# Interface mutations in a minibinder modelled against a bacterial Aha1-like domain

Target, a bacterial activator of Hsp90 ATPase homologue 1/2-like C-terminal domain-containing protein: MGTLTDQRTRNNVHTPAPDEIRITRVFNAPRELVWQAWTTPAMLVHWFGCAAFSIIDAVADVRVGGRWRVVMRAPDGVDYPAYGEYTTVRPVEHLAFTHQWEKQVVEVNPANHRTQVTVDLHDEGQHTRMEFRQTGLATEASRDSHIGGWCDSMDALGAALGARFRT

Starting minibinder, 65 residues: MTLAEVAKSGNRELVIDYLVRAARRRAERAGGARAEEIRRRMSAERLQRLSDEELVRLAEWLERQ

Structure prediction before any mutation:
Amino acid sequence: MGTLTDQRTRNNVHTPAPDEIRITRVFNAPRELVWQAWTTPAMLVHWFGCAAFSIIDAVADVRVGGRWRVVMRAPDGVDYPAYGEYTTVRPVEHLAFTHQWEKQVVEVNPANHRTQVTVDLHDEGQHTRMEFRQTGLATEASRDSHIGGWCDSMDALGAALGARFRT
Amino acid sequence: MTLAEVAKSGNRELVIDYLVRAARRRAERAGGARAEEIRRRMSAERLQRLSDEELVRLAEWLERQ
Repeated sequence: MGTLTDQRTRNNVHTPAPDEIRITRVFNAPRELVWQAWTTPAMLVHWFGCAAFSIIDAVADVRVGGRWRVVMRAPDGVDYPAYGEYTTVRPVEHLAFTHQWEKQVVEVNPANHRTQVTVDLHDEGQHTRMEFRQTGLATEASRDSHIGGWCDSMDALGAALGARFRT
Repeated sequence: MTLAEVAKSGNRELVIDYLVRAARRRAERAGGARAEEIRRRMSAERLQRLSDEELVRLAEWLERQ
């Protein structure tokens, strides 16, 4: 069992509805750096995806109505583009965007199925508490299939904030 | 990166999609009864019902094929 600090720096996952994921996590980084990690394509390529798949392209026009797209590449060269549009941008505090896959991923994740993501960042001194929410997932199976990927991404983000992004 | 290393990543649906493709390629090379065994063990329907630990073990098995 980890300490209270250890539990807060892990992914705390809740599924309050069949189409909804919530993740709360405290990062050992200032809110501005966490914001930059979410909004800077050069930083996204280091954490926003699956540990086994490389991110070969990332674009983000971070403004209401702006578009984002990230392409993950499997070790056999097959690409999995995800994309969306920013719906709310409150710098350093709150980011909201749509999220969907360009193609079907197995039976449970349909192509072009729009979901909504929100990310709230709360200043806690030298730390940042992030509250992540995704809604509108197609089915409970689709919801459950996204949890692992987001948790993998959040672990990579935490590692990067503690190392690569500190300059 | 080995199939087992891929199977340990957290994005389960991408992992399953990758393993199904890897299995298809190995079955095509093997032919005959071995190919049928690979296709039976590595169907998307079956993989979606496995635990994470079972998925890793099956990826290790596939690596040897």

The site comprised the target's loop from Gly49 to Phe53, the strands and turn from Met72 to Tyr80, Trp101 and the following loop through Asn109, and a helix bearing Ser145 to Asp152. The binder approached mainly through helix 2 and the preceding loop. Binding was never measured, and all structures and effects described here were computational predictions.

Each candidate carried script-selected binder mutations and was compared with the current lead, initially the starting design. Below, target residues are identified as such; all others belong to the binder.

## p.Val6Leu/p.Arg21Leu

The predicted effect of p.Val6Leu/p.Arg21Leu was to reduce binding greatly, and the pair was discarded. Val6, in helix 1, had rested against target Ala52. Arg21, in helix 2, had formed a salt bridge to target Asp76, a hydrogen bond to target Tyr80 and a contact with target Val78. Leucine cannot supply those polar bonds, but the candidate could not be placed reliably, and the mutations' effects were not separable.

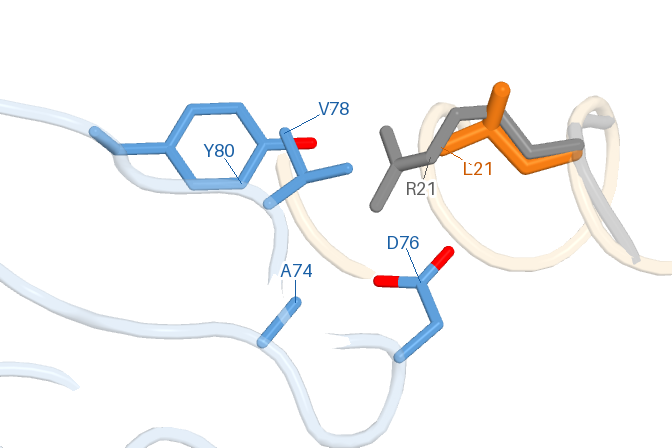
p.Arg21Leu overlaid on the earlier pose, with the old side chain gray, the new one orange, and target Ala74, Asp76, Val78 and Tyr80 blue. Each close-up shows one of several predicted models, with close polar atoms joined by dashes; the text counts only contacts that most of the models share.

## p.Arg21His

Given p.Arg21His alone, the model expected severely diminished binding, so Arg21 stayed. No dependable complex emerged. Histidine is shorter than arginine and mostly neutral, and probably could not bridge target Asp76 and Tyr80.

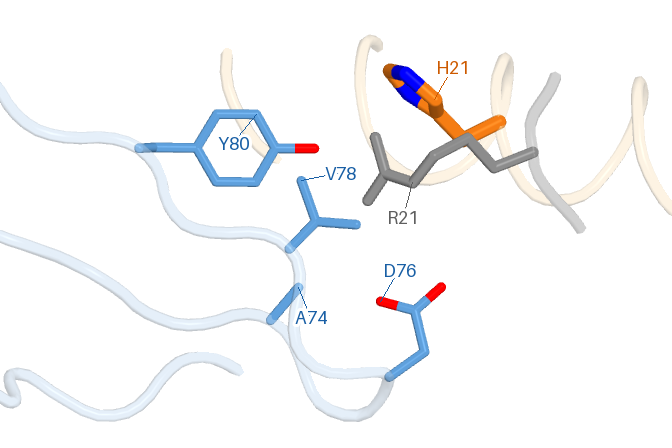
p.Arg21His beside target Ala74, Asp76, Val78 and Tyr80.

## p.Glu45Asp

Swapped into the current lead, p.Glu45Asp did not appreciably alter predicted binding and was not retained. Glu45, in helix 4, had only grazed target Glu107, and the shorter aspartate made no consistent contact, suggesting that there was little to lose here.

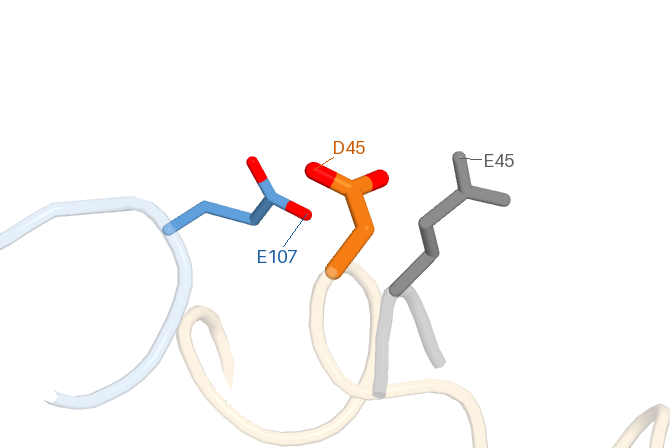
p.Glu45Asp with target Glu107.

## p.Met1Phe

What p.Met1Phe did to modelled binding was reduce it sharply, and it was dropped. The N-terminal methionine had lain against target Ala52, whereas the candidate had no well-defined placement. A rigid ring may have fitted this edge poorly, although no contacts were available to confirm it.

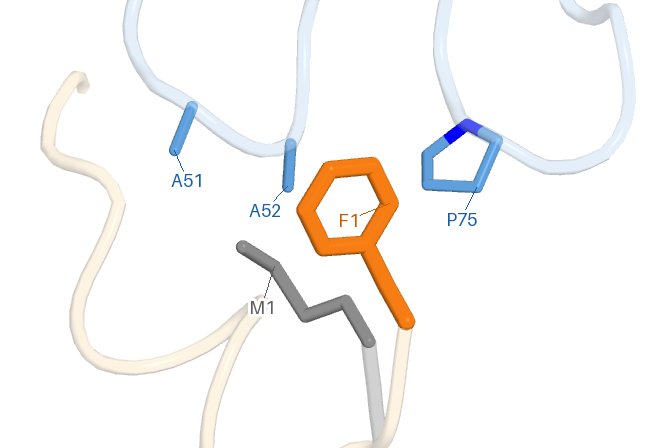
p.Met1Phe near target Ala51, Ala52 and Pro75.

## p.Ala44Glu

With p.Ala44Glu, binding was expected to improve, and this candidate became the current lead. Ala44, in helix 4, had scarcely reached target Glu107. The longer glutamate packed against target Val106 and Glu107 and hydrogen-bonded to the backbone of target Glu107 and Val108, while Glu13 gained contact with target Val105. Backbone amides are good partners for a carboxylate, which plausibly outweighed repulsion from the nearby target Glu107 side chain.

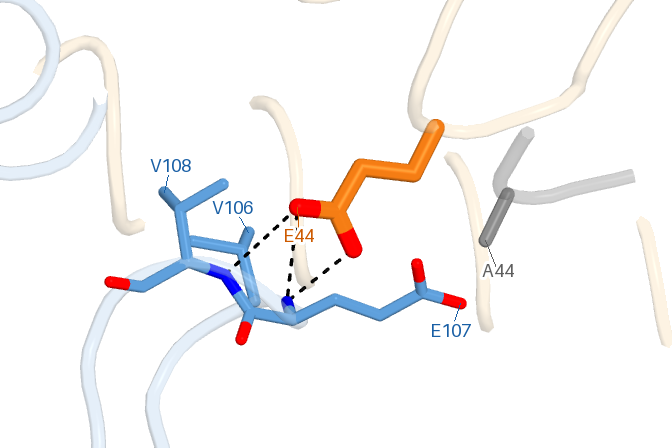
p.Ala44Glu beside target Val106, Glu107 and Val108.

## p.Val15Leu/p.Tyr18Phe

Introduced together into helix 2, p.Val15Leu/p.Tyr18Phe severely impaired predicted binding and were not kept. Val15 had brushed target Phe53, and Tyr18 had covered target Phe53, Ala74, Pro75 and Asp76. Although both mutations were conservative, the model found no convincing arrangement, leaving their separate effects unresolved.

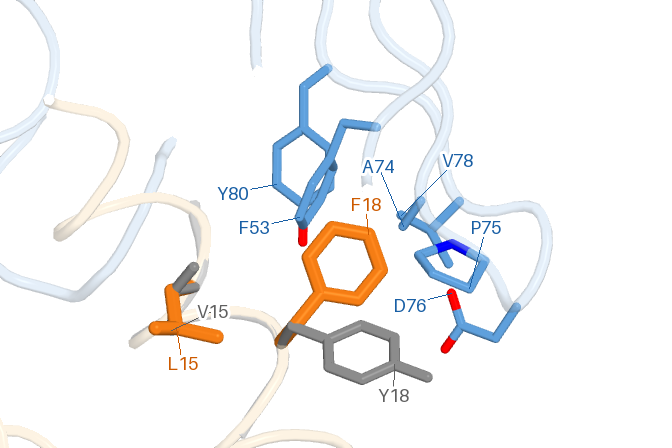
p.Val15Leu/p.Tyr18Phe overlaid on the earlier pose, near target Phe53, Ala74, Pro75 and Asp76.

## p.Leu14Tyr/p.Asp17Tyr

The computed effect of p.Leu14Tyr/p.Asp17Tyr was a large reduction in binding, and the current lead stood. On helix 2, Leu14 had occupied a hydrophobic patch formed by target Phe53, Met72, Tyr80 and Trp101. Asp17 had hydrogen-bonded to target Tyr80 and the target Val106 backbone. The candidate's orientation was uncertain; either tyrosine might have crowded this central surface.

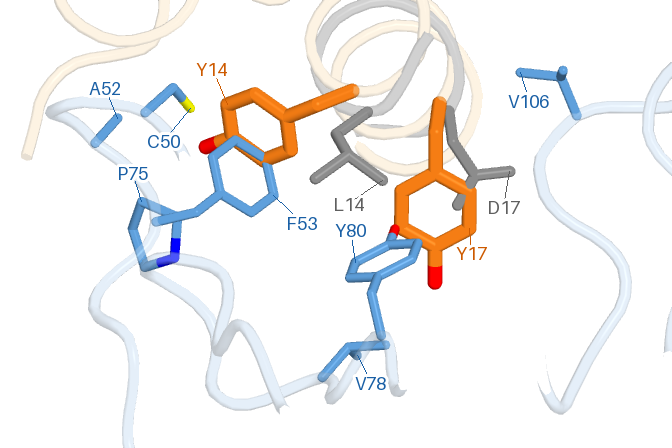
p.Leu14Tyr/p.Asp17Tyr overlaid on the earlier pose, near target Phe53, Pro75, Tyr80 and Val106.

## p.Asp17Asn

Given p.Asp17Asn, the model expected greatly diminished binding, so Asp17 remained. Asparagine kept the hydrogen bond to target Tyr80, but its other packing and its backbone bond moved from target Val106 to Val105. Glu13 gained a hydrogen bond to target Asn109. Losing the charge or introducing a donor may have mattered, but the contacts did not explain so large an effect.

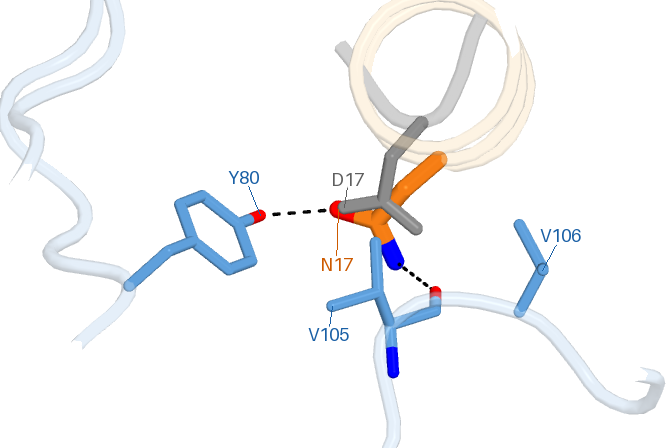
p.Asp17Asn with target Tyr80, Val105 and Val106.

## p.Gly10Phe

Placed in the loop before helix 2, p.Gly10Phe impaired modelled binding and was set aside. Glycine had lightly touched target Cys50 and Asp152, and the ring merely skimmed target Gly148, Gly149 and Asp152. Glu13 shifted from target Val105 to Val106, and Glu44 lost its packing against target Glu107. The loop probably surrendered glycine's conformational freedom for little burial in return.

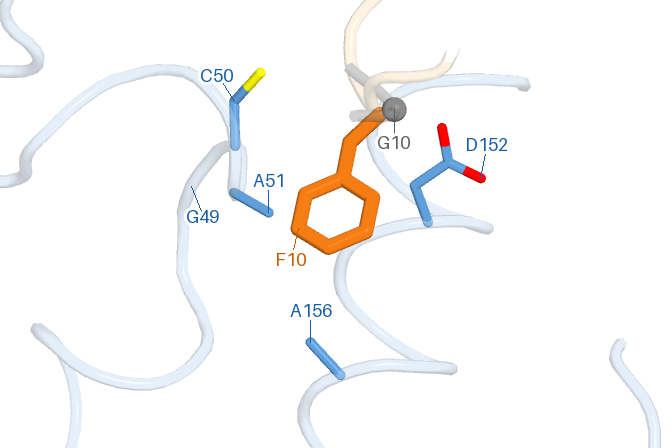
p.Gly10Phe near target Gly49, Cys50 and Asp152.

## p.Asp17Ile/p.Glu44Trp

Relative to the current lead, p.Asp17Ile/p.Glu44Trp greatly reduced predicted binding, and neither mutation advanced. No reliable complex was obtained. The pair removed carboxylates that had bonded to target Tyr80 and the backbone of target Val106 to Val108. Either loss, or the added bulk, could have been responsible.

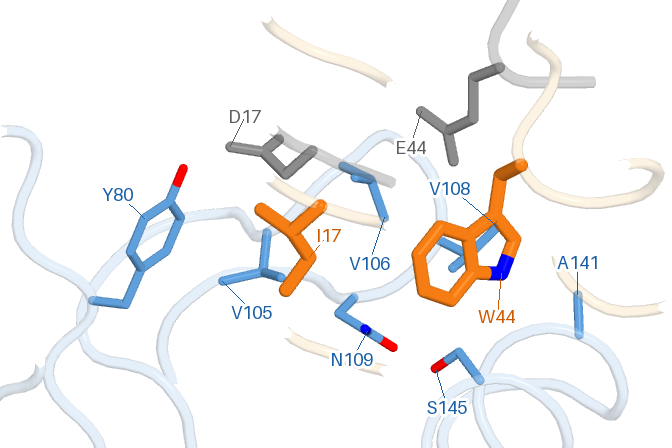
p.Asp17Ile/p.Glu44Trp with target Tyr80, Val105, Val106 and Val108.

## p.Tyr18Phe

With p.Tyr18Phe alone, the expectation was diminished binding, and tyrosine was kept. Phenylalanine still met target Pro75 and Asp76 but no longer reached target Phe53 or Ala74. The hydroxyl may have helped seat the ring, although it had shown no hydrogen bond to the target.

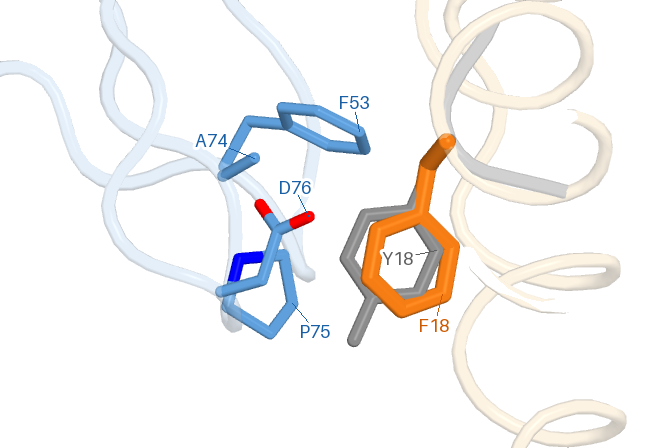
p.Tyr18Phe beside target Phe53, Ala74, Pro75 and Asp76.

## p.Asn11Phe

Swapped into the current lead, p.Asn11Phe boosted predicted binding and was carried forward. Asn11, in the loop before helix 2, had contacted target Cys50 and made a backbone hydrogen bond to target Asp152. Phenylalanine nestled among target Gly49, Cys50, Met72, Trp101, His146 and Gly149, apparently filling a largely nonpolar pocket that asparagine had left open.

Nearby, Arg12 gained a backbone-to-backbone hydrogen bond with target Ser145, and Glu13 exchanged target Val105 for Val106 and Val108. Glu44 ceased packing against target Glu107.

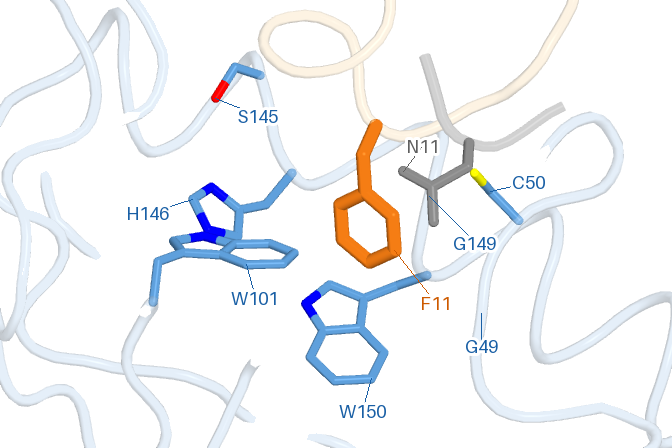
p.Asn11Phe among target Cys50, Trp101, His146, Gly149 and Trp150.

## p.Tyr18Glu

What p.Tyr18Glu did to computed binding was reduce it greatly, and it was rejected. Glutamate preserved the contacts with target Pro75 and Asp76 and hydrogen-bonded to the latter's backbone, but brought like charges together. Phe11 lost contact with target Gly49, Leu14 with target Trp101, and Arg12 lost its bond to target Ser145. Repulsion and removal of the ring may have unsettled the whole helix.

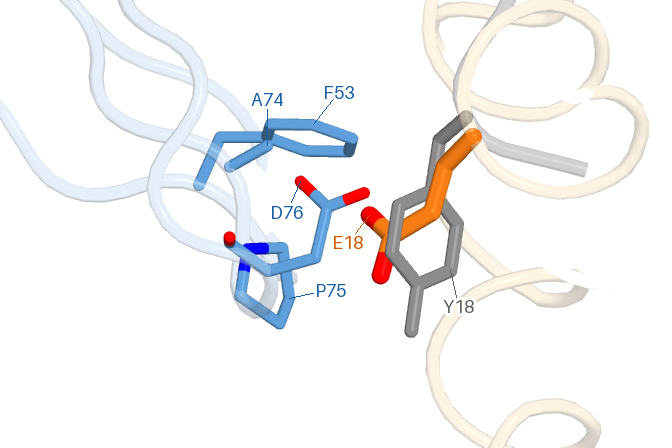
p.Tyr18Glu beside target Phe53, Ala74, Pro75 and Asp76.

## p.Met1Pro/p.Glu13His

Given p.Met1Pro/p.Glu13His, the model expected greatly improved binding, and both entered the current lead. Residue 1 moved from target Ala52 to Pro75. In helix 2, Glu13 had lain against target Val106, Val108, Asn109 and Ser145. Histidine instead hydrogen-bonded to target Trp101 and Ser145, packing against these and target Val105, Asn109 and His146. Asp17 gained contact with target Val105, while Leu14 lost target Met72.

A ring capable of hydrogen bonding seemed well suited to this partly aromatic, partly polar recess, but neither mutation was tested alone, so the gain belonged to the pair.

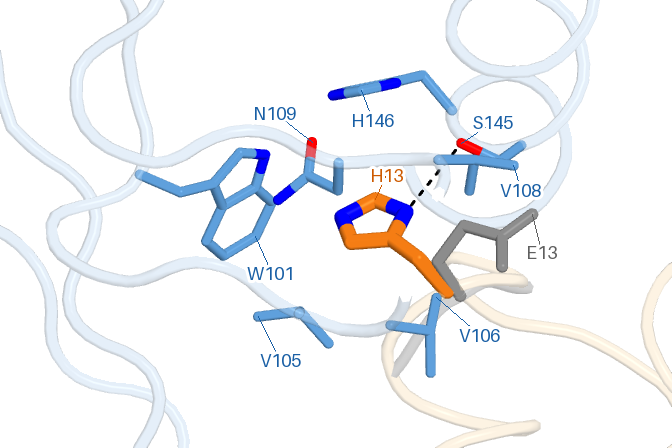
p.Glu13His among target Trp101, Val105, Asn109, Ser145 and His146.

## p.Leu14Val

Introduced into the current lead, p.Leu14Val left predicted binding about the same and was not adopted. Valine retained target Phe53, Tyr80 and Trp101 and traded target Val105 for Met72. Pro1 gained contact with target Ala52, and Val6 with target Phe53. These gains perhaps offset the loss of Phe11's contact with target Met72 and His13's hydrogen bond to target Trp101.

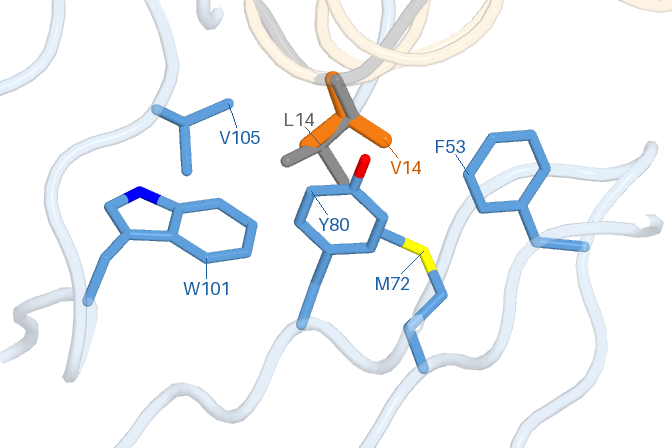
p.Leu14Val with target Phe53, Met72, Tyr80, Trp101 and Val105.

## p.Leu14Phe

The modelled effect of p.Leu14Phe was to reduce binding, so leucine stayed. The ring kept leucine's partners and added target Met72, and Ile16 reached target Val106. However, His13 lost both packing and hydrogen bonding with target Trp101, bonding to target Asn109 instead. The larger residue may have won its extra contact by displacing its neighbour.

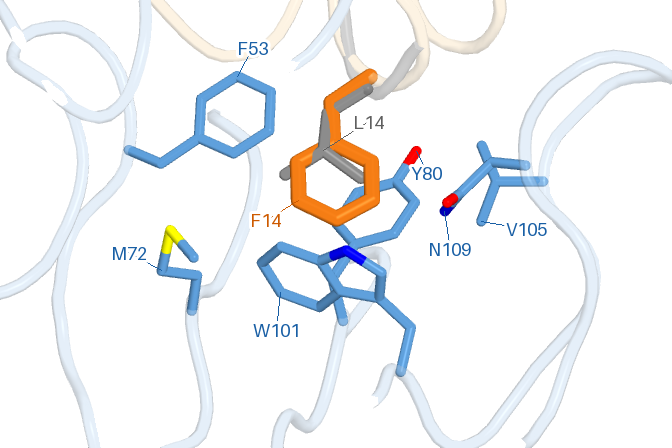
p.Leu14Phe with target Phe53, Met72, Tyr80, Trp101 and Asn109.

## p.Asp17Leu

With p.Asp17Leu, binding was expected to diminish sharply, and the candidate was discarded. Of aspartate's partners, target Tyr80, Val105 and Val106, leucine retained only the last. His13 gained target Val106, but Gly10 lost its backbone bond with target Gly149, and Phe11 parted from target His146 and Trp150. Removing the polar link to target Tyr80 may have shifted the binder more widely.

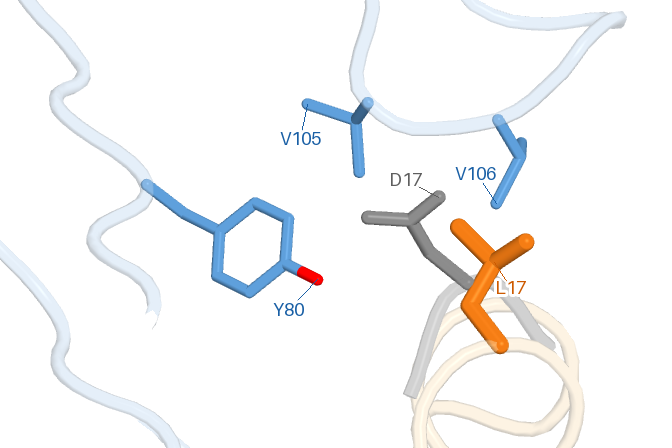
p.Asp17Leu near target Tyr80, Val105 and Val106.

## p.Val15Ile

Substituted into helix 2, p.Val15Ile made essentially no difference to computed binding and was not kept. Valine's marginal contact with target Phe53 disappeared, while Ile16 picked up target Val106. Position 15 appeared peripheral to the interface.

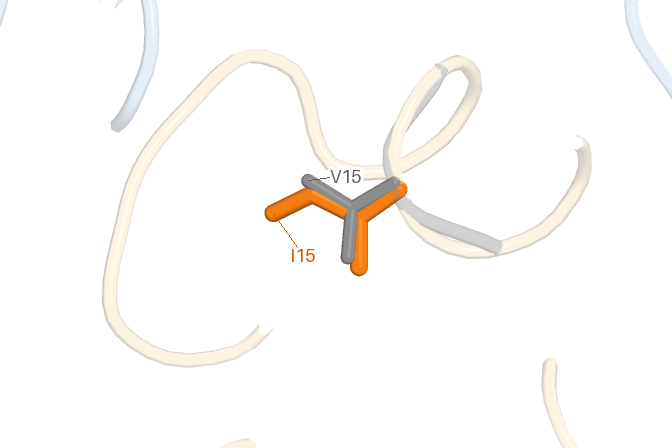
p.Val15Ile, with no target residue near enough to be drawn.

## p.Asp17Ser

What p.Asp17Ser did to predicted binding was essentially nothing, and the current lead was unchanged. Serine gave up target Val105 and Val106 but preserved packing and hydrogen bonding with target Tyr80. Set against leucine, this suggested that the bond mattered more than the loop contacts. It was evidently not sufficient, since asparagine had kept it in an earlier lead and still fared badly.

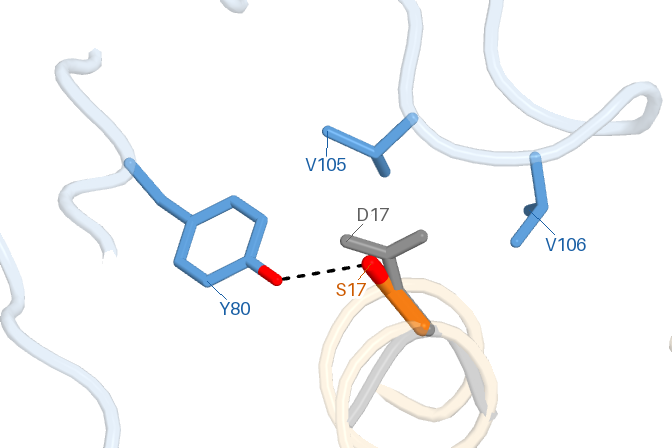
p.Asp17Ser near target Tyr80, Val105 and Val106.

## The p.Met1Pro/p.Asn11Phe/p.Glu13His/p.Ala44Glu design

The best design overall had a confidently modelled interface and was predicted to bind far better than the starting minibinder.

Its sequence was: PTLAEVAKSGFRHLVIDYLVRAARRRAERAGGARAEEIRRRMSEERLQRLSDEELVRLAEWLERQ

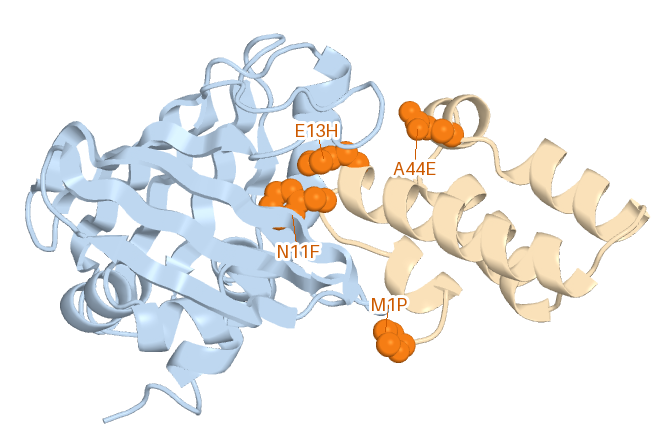
The whole final complex, with the target pale blue, the binder pale orange and side chains differing from the start as orange spheres.

The predictions favored an interface centred on helix 2 and the preceding loop. Position 11 suited an aromatic ring in the pocket beside target Trp101, His146 and Trp150. Histidine at 13, evaluated only alongside Pro1, supplied bonds to target Trp101 and Ser145, and position 14 preferred aliphatic leucine or valine to phenylalanine.

Around this core, the model favored aspartate or serine at 17 for target Tyr80, tyrosine at 18 against target Pro75, and arginine at 21 for target Asp76, which Arg25 also engaged. Glutamate at 44 added a link to the backbone of target Glu107. Conservative single mutations at 15 and 45 offered no predicted benefit. The predictions argued against phenylalanine at 1 or 10, asparagine or leucine at 17, phenylalanine or glutamate at 18, and giving up the long, positive side chain at 21.